A phenylalanine on one strand of the target, a DUF4926 domain-containing protein from the Terrabacteria group, offers its aromatic ring to an 84-residue helical minibinder. Every structure and outcome here is computed, and nothing has been measured.

Target: MSDPELFDVIELLTDVPEQNLRAGTQGTIVHQYSDEIFEIEFTNTEGETLALCALPFRQFIVVWQSEYQRWVPVVEQLVQIVARLPEKAGTEVLDFARFISVRTEHRHPTRVERVAA

Starting binder: SLADLLIRVAALFEANKKKNAPQRLQAIRQDPELAGLSDEELSEMYLFVREADRAGKLDEIFRNPEAEFERFLRHREERRRARR

Computed backbone of the complex, before any changes:
């Protein structure tokens, strides 16, 4: 579904301390070495390369798909994260989602046409 | 020719040097003269050009285009063999 492809933008799930990179940092796939290993270029807003790393796909998720010129929707990003988790950890994510769903219903009861703004 | 395309990628890299990597790659990918390149070929050229730029040798591609194209071909062959 959101398999990494050349030129996609990715977001790190884990720190890369050797390169002074933190989880949440975004980079761009500039090369593919194998089915699992991709070269990621991290730049600042001025175009300077901050790091160039070979990273396994497990360490990142795709957030922008260059082929389709679109941001990856939140639900698809979540699927990527959960697919990399052990089943027990994935169950914890699902439990949290259930909690948020219930809380959202209590704060924003099912909308009716009476109140829009 | 492929050598002309490498020079074109290098020129676009230099023209977009102040942009982040997604913006730079988008500019290169949109260029109509490069439309015949596969993503793999474009990636190989981009990687070569970027490595040259980081080494302070981007200008060598323009000054010595035939020698640099020969070096690109060797670099590409090594990468293609290493894929497995």
């Amino acid at each position: 579904m959101s398999d990494p492809e050349l030129f996609d933008v990715i977001e790190l799930l884990t720190d890369v301390p050797e390169q002074n990179l933190r989880a949440g940092t975004q980079g761009t796939i500039v090369h593919q070495y194998s089915d699992e290993i991709f070269e990621i270029e991290f730049t600042n807003t001025e175009g300077e390369t901050l790091a160039l790393c070979a990273l396994p796909f497990r360490q990142f998720i795709v957030v922008w798909q260059s082929e389709y010129q679109r941001w990856v929707p939140v639900v698809e990003q979540l699927v990527q994260i959960v697919a990399r988790l052990p089943e027990k950890a994935g169950t914890e994510v699902l439990d949290f989602a259930r909690f948020i769903s219930v809380r959202t219903e209590h704060r924003h009861p099912t909308r009716v046409e009476r109140v829009a703004a | 020719s492929l050598a002309d395309l490498l020079i074109r990628v290098a020129a676009l890299f230099e023209a977009n040097k102040k942009k982040n990597a997604p913006q730079r790659l988008q500019a290169i990918r949109q260029d109509p003269e490069l439309a015949g390149l596969s993503d793999e070929e474009l990636s190989e050229m981009y990687l070569f050009v970027r490595e040259a730029d980081r080494a302070g040798k981007l200008d060598e591609i323009f000054r010595n285009p035939e020698a640099e194209f020969e070096r690109f071909l060797r670099h590409r062959e090594e990468r293609r063999r290493a894929r497995r």

That phenylalanine is F7, and the binder's L25 and R29 in helix 2 and D39, L42 and S43 in helix 3 all lie against it. Each variant is made from the running best and compared with it.

What does S38T do in a binder loop?

Prediction: It scores level with the starting design, which remains the running best. Neither serine nor threonine keeps a steady contact with the target.

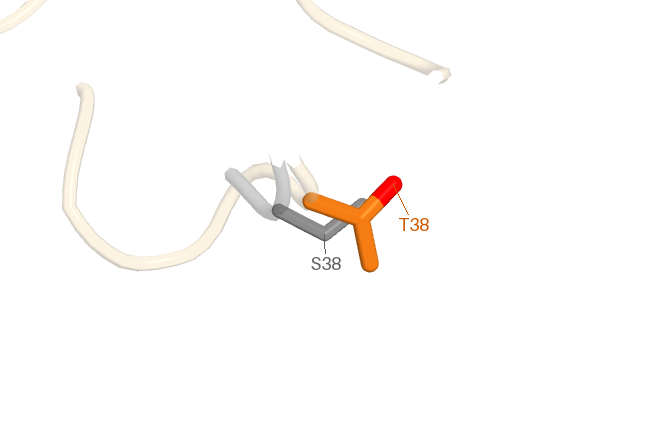
S38T, with no target residue near enough to draw; close-ups show old side chains in gray, new ones in orange and target residues in blue. Throughout, dashed lines are the polar contacts of just the one model drawn; a bond that most other predictions lack is treated as absent in the text.

How does Q30N/S43V fare?

Prediction: It scores below the running best and cannot be placed reliably. Binder Q30 has no lasting contact, but S43 nestles against target L6 and F7 and hydrogen-bonds to H31 and the V30 backbone. Valine lacks the hydroxyl, a likely cost, though neither edit is tested alone.

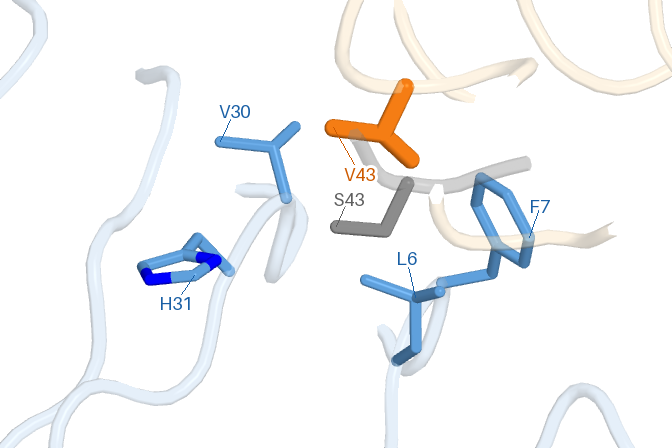
S43V with target L6, F7, V30 and H31.

What follows from R29N/R79A?

Prediction: This pair falls below the running best, its position uncertain. Binder R29 lies along target F7 and hydrogen-bonds to S66, while R79 in helix 5 grazes H31. Both replacements are shorter and uncharged, so either could matter.

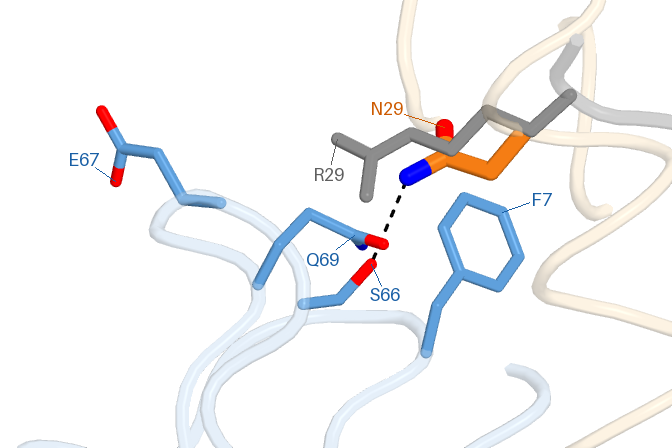
R29N with target F7, S66, E67 and Q69.

What happens with E41D/R54M in the binder's helix 3?

Prediction: The variant scores above the running best and replaces it. Binder position 41 has no steady contact either way. R54 rests on target T49, whereas M54 only brushes L52. Binder Y46 now leans on target E41 and L47 on L52, while R50 trades L52 for a hydrogen bond to T49. Helix 3 may settle better, but neither edit can be credited alone.

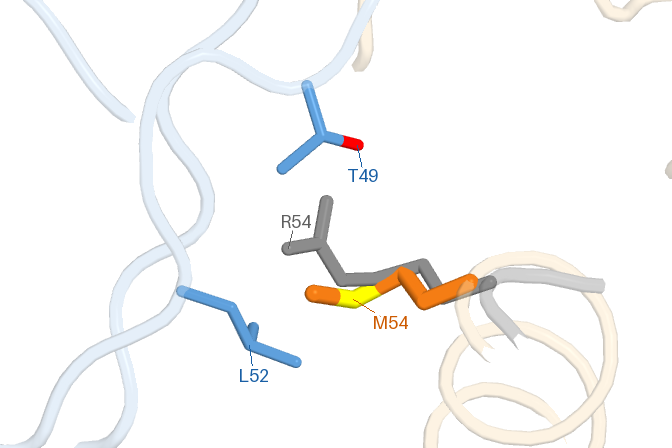
R54M with target T49 and L52.

Where does R29E land?

Prediction: Below the running best. Glutamate still meets target F7, and binder M54 gains contact with T49, but the hydrogen bond to S66 disappears. Arginine's reach and hydrogen-bond donors probably suit this spot, and a negative charge may be unwelcome near target E67.

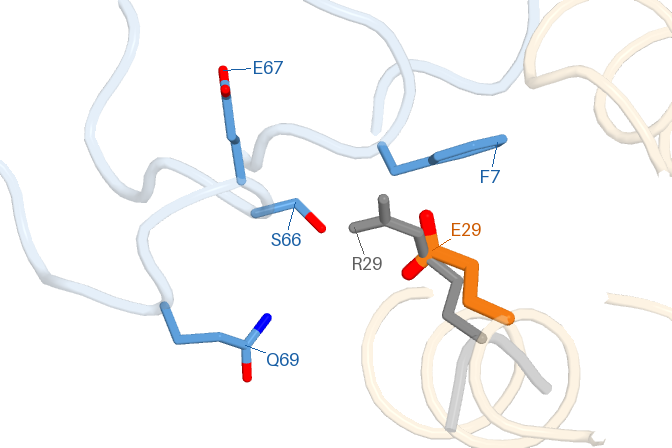
R29E with target F7, S66, E67 and Q69.

How does E44G in helix 3 compare?

Prediction: It scores below the running best, with no dependable placement. Binder E44 only skims target H31, so that contact explains little. Glycine's flexibility may destabilize the helix.

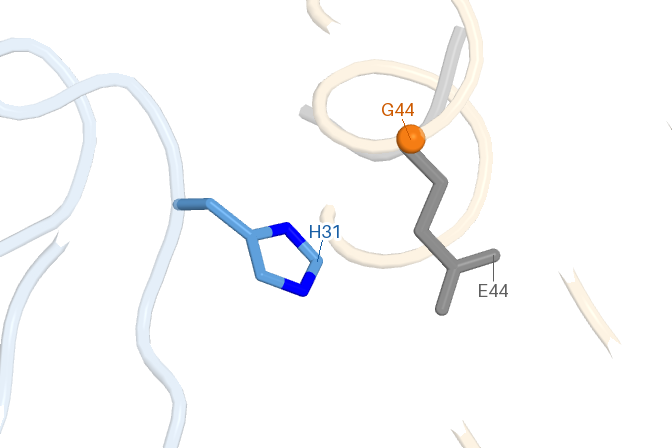
E44G with target H31.

What comes of A21L/R24Y in helix 2?

Prediction: The score drops far below the running best, and the arrangement is unresolved. Binder A21 sits against target E41, its backbone hydrogen-bonded to T43. R24 forms a salt bridge with E41 and a hydrogen bond to the G47 backbone. Leucine may crowd the site, and tyrosine cannot supply the positive charge.

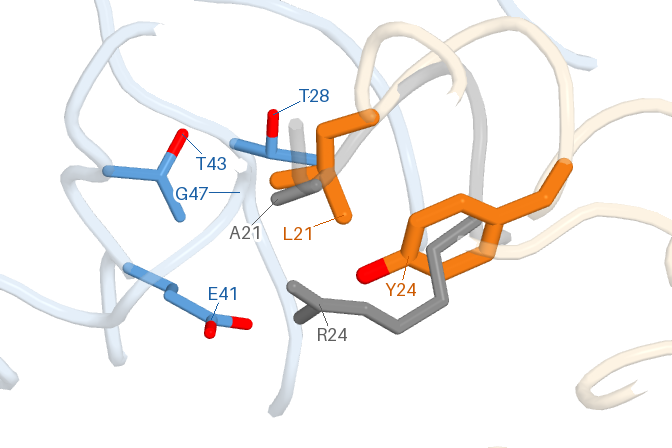
A21L/R24Y with target T28, E41, T43 and G47.

What is the effect of R29Y/D39N?

Prediction: It scores far below the running best and finds no trustworthy position. Both original residues touch target F7, and R29 also bonds to S66. A rigid ring may be a poor substitute for arginine there, though this pair alone cannot separate the edits.

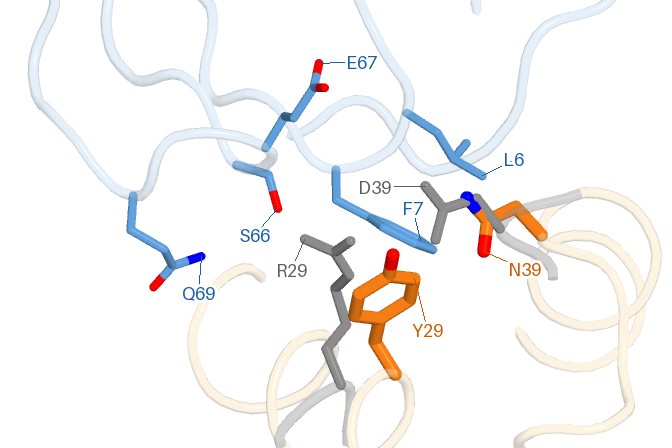
R29Y/D39N with target L6, F7, S66, E67 and Q69.

How does L25F perform?

Prediction: This single edit lands far below the running best, leaving the fit uncertain. Binder L25 lies against target F7. Phenylalanine is also hydrophobic, so its larger, flatter shape is the probable problem.

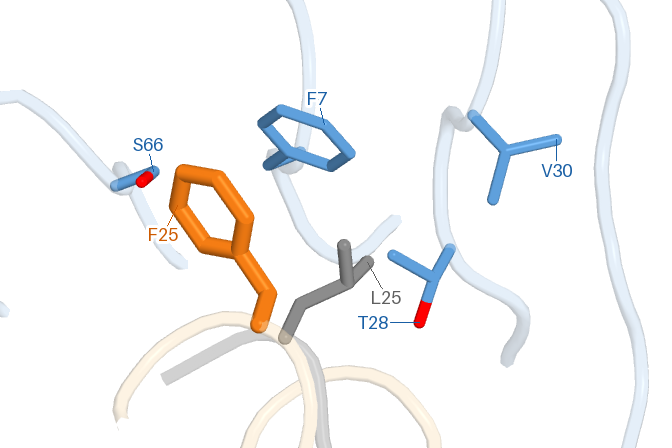
L25F with target F7, T28, V30 and S66.

What does R24Y/R79I bring?

Prediction: A score below the running best, without a reliable placement. The binder gives up the arginine that pairs with target E41 and the one now resting on H31. Both variants containing R24Y lose ground, which suggests the salt bridge matters without isolating it.

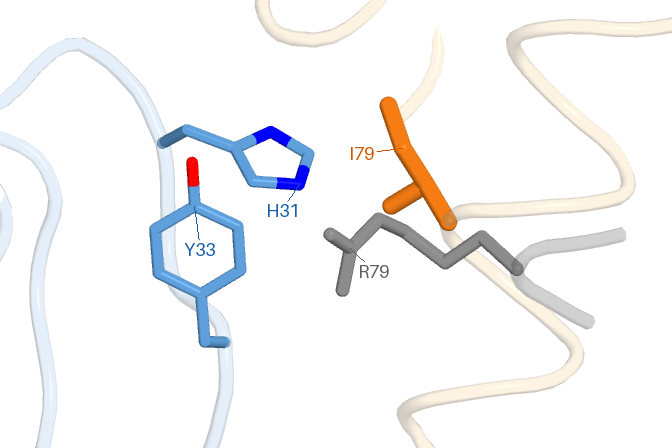
R79I with target H31 and Y33, the variant laid onto the earlier design's pose.

What does K19W do in the loop before helix 2?

Prediction: It scores below the running best. Lysine and tryptophan alike just brush target G47, so the ring gains nothing, and binder R79 loses contact with H31. The contacts do not explain that distant change.

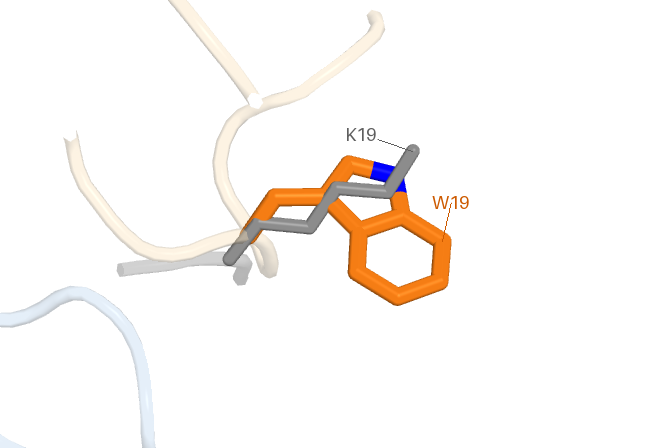
K19W, with no target residue near enough to draw.

How does P22A in helix 2 turn out?

Prediction: It scores far above the running best and takes its place. Proline rests on target V9, whereas alanine sits against T28 and hydrogen-bonds to it through the backbone. Proline has no backbone NH, so freeing that donor while keeping the side chain small plausibly explains the gain.

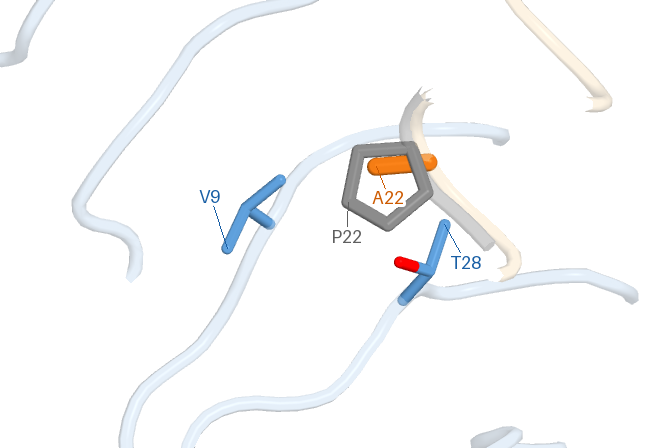
P22A with target V9 and T28.

Where does E44Y/R50V stand?

Prediction: Above the running best, so both edits carry forward. Binder Y44, like E44, lies against target H31, and its ring may suit the histidine. V50 gives up arginine's salt bridge to target E41 and hydrogen bond to T49, only grazing those residues and L52. Meanwhile binder E51 settles against L52, and M54 against T49 and L52. The smaller valine may let its neighbors approach, but the credit cannot be divided.

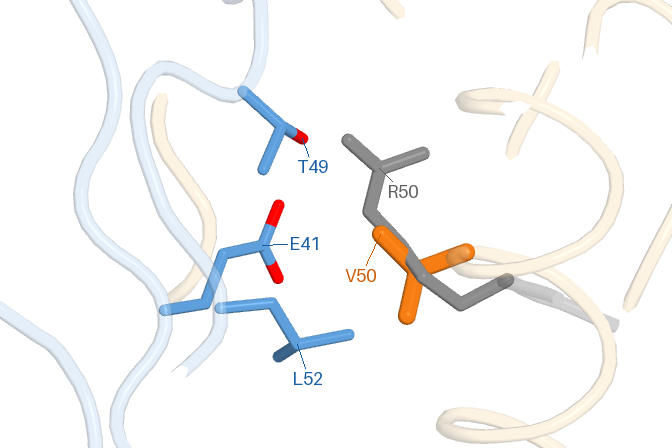
R50V with target E41, T49 and L52.

What does K18R/D39N change?

Prediction: The score is about even with the running best, which stays. Either positive side chain at binder position 18 skims target T45, E46 and G47, and N39 meets F7 as aspartate does.

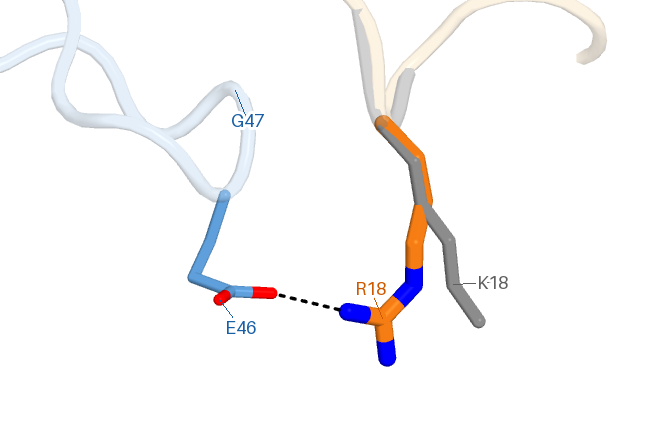
K18R with target E46 and G47.

And D39N by itself?

Prediction: It scores level with the running best and is not kept. The contact with target F7 persists, apparently needing no charge. This points to R29Y as the likelier cause of the R29Y/D39N drop, although that variant had a different parent.

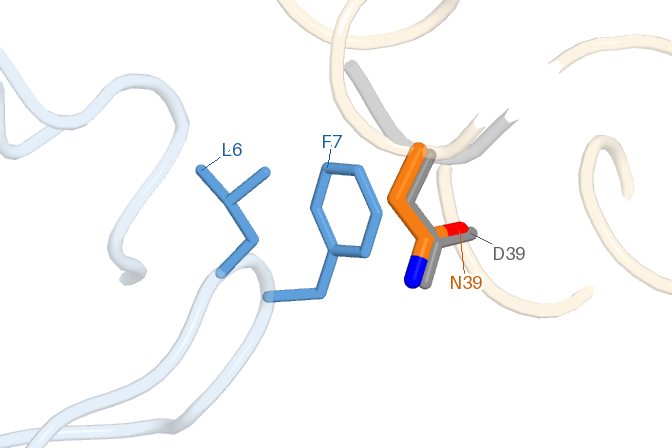
D39N with target L6 and F7.

What results from K19L/L42F?

Prediction: The pair scores below the running best. Binder L19 still grazes target G47, F42 still touches F7, and V50 gains contact with E41. However, hydrogen bonds vanish from binder R29 to S66, from S43 to the V30 backbone and from R83 to the Q32 backbone. The larger ring may push the binder outward, though K19L could contribute.

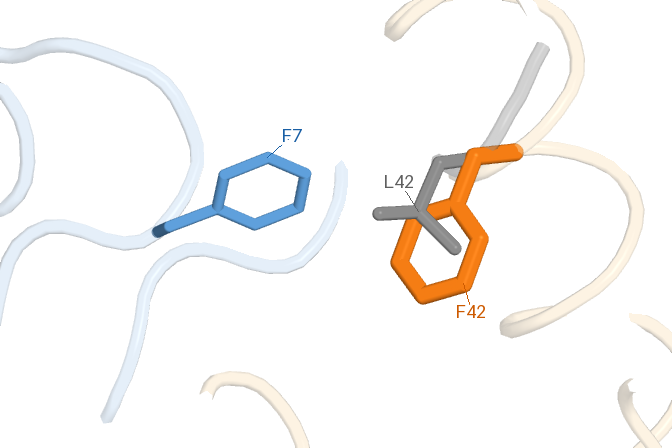
L42F with target F7.

The overall best carries P22A/E41D/E44Y/R50V/R54M. It scores far above the start, and its interface is predicted with confidence.

Final binder: SLADLLIRVAALFEANKKKNAAQRLQAIRQDPELAGLSDEDLSYMYLFVVEADMAGKLDEIFRNPEAEFERFLRHREERRRARR

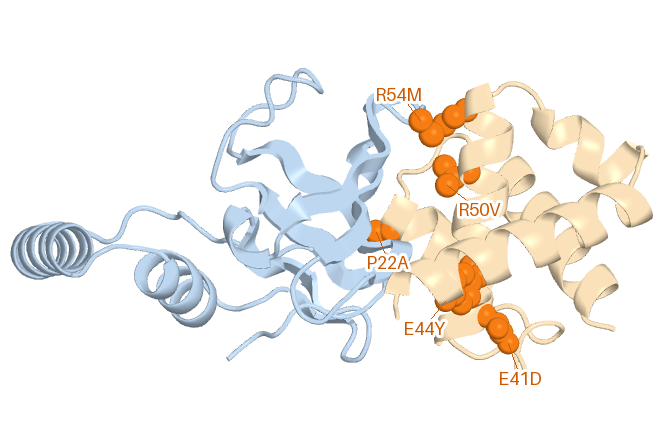
The final complex, with the target pale blue, the binder pale orange and side chains that differ from the start as orange spheres.

So what does this target want? Around its F7, the predictions favor leucines at binder positions 25 and 42, an arginine at 29 that reaches S66, and a serine at 43 that bonds to V30 and H31. Position 39 accepts aspartate or asparagine.

Near target T28, they favor small residues at binder positions 21 and 22, especially alanine at 22 with its free backbone NH. Binder R24 and Y46 supply polar partners for target E41. The favored helix 3 also sets Y44 and L47 against target H31, and L47, E51 and M54 against L52, with a compact valine at 50, though these are not tested singly. Binder R79 and R83 reach target Y33.

The predictions argue against new aromatic rings around target F7, proline at binder position 22, glycine at 44, tryptophan at 19, and giving up R29 or, less certainly, R24 and S43.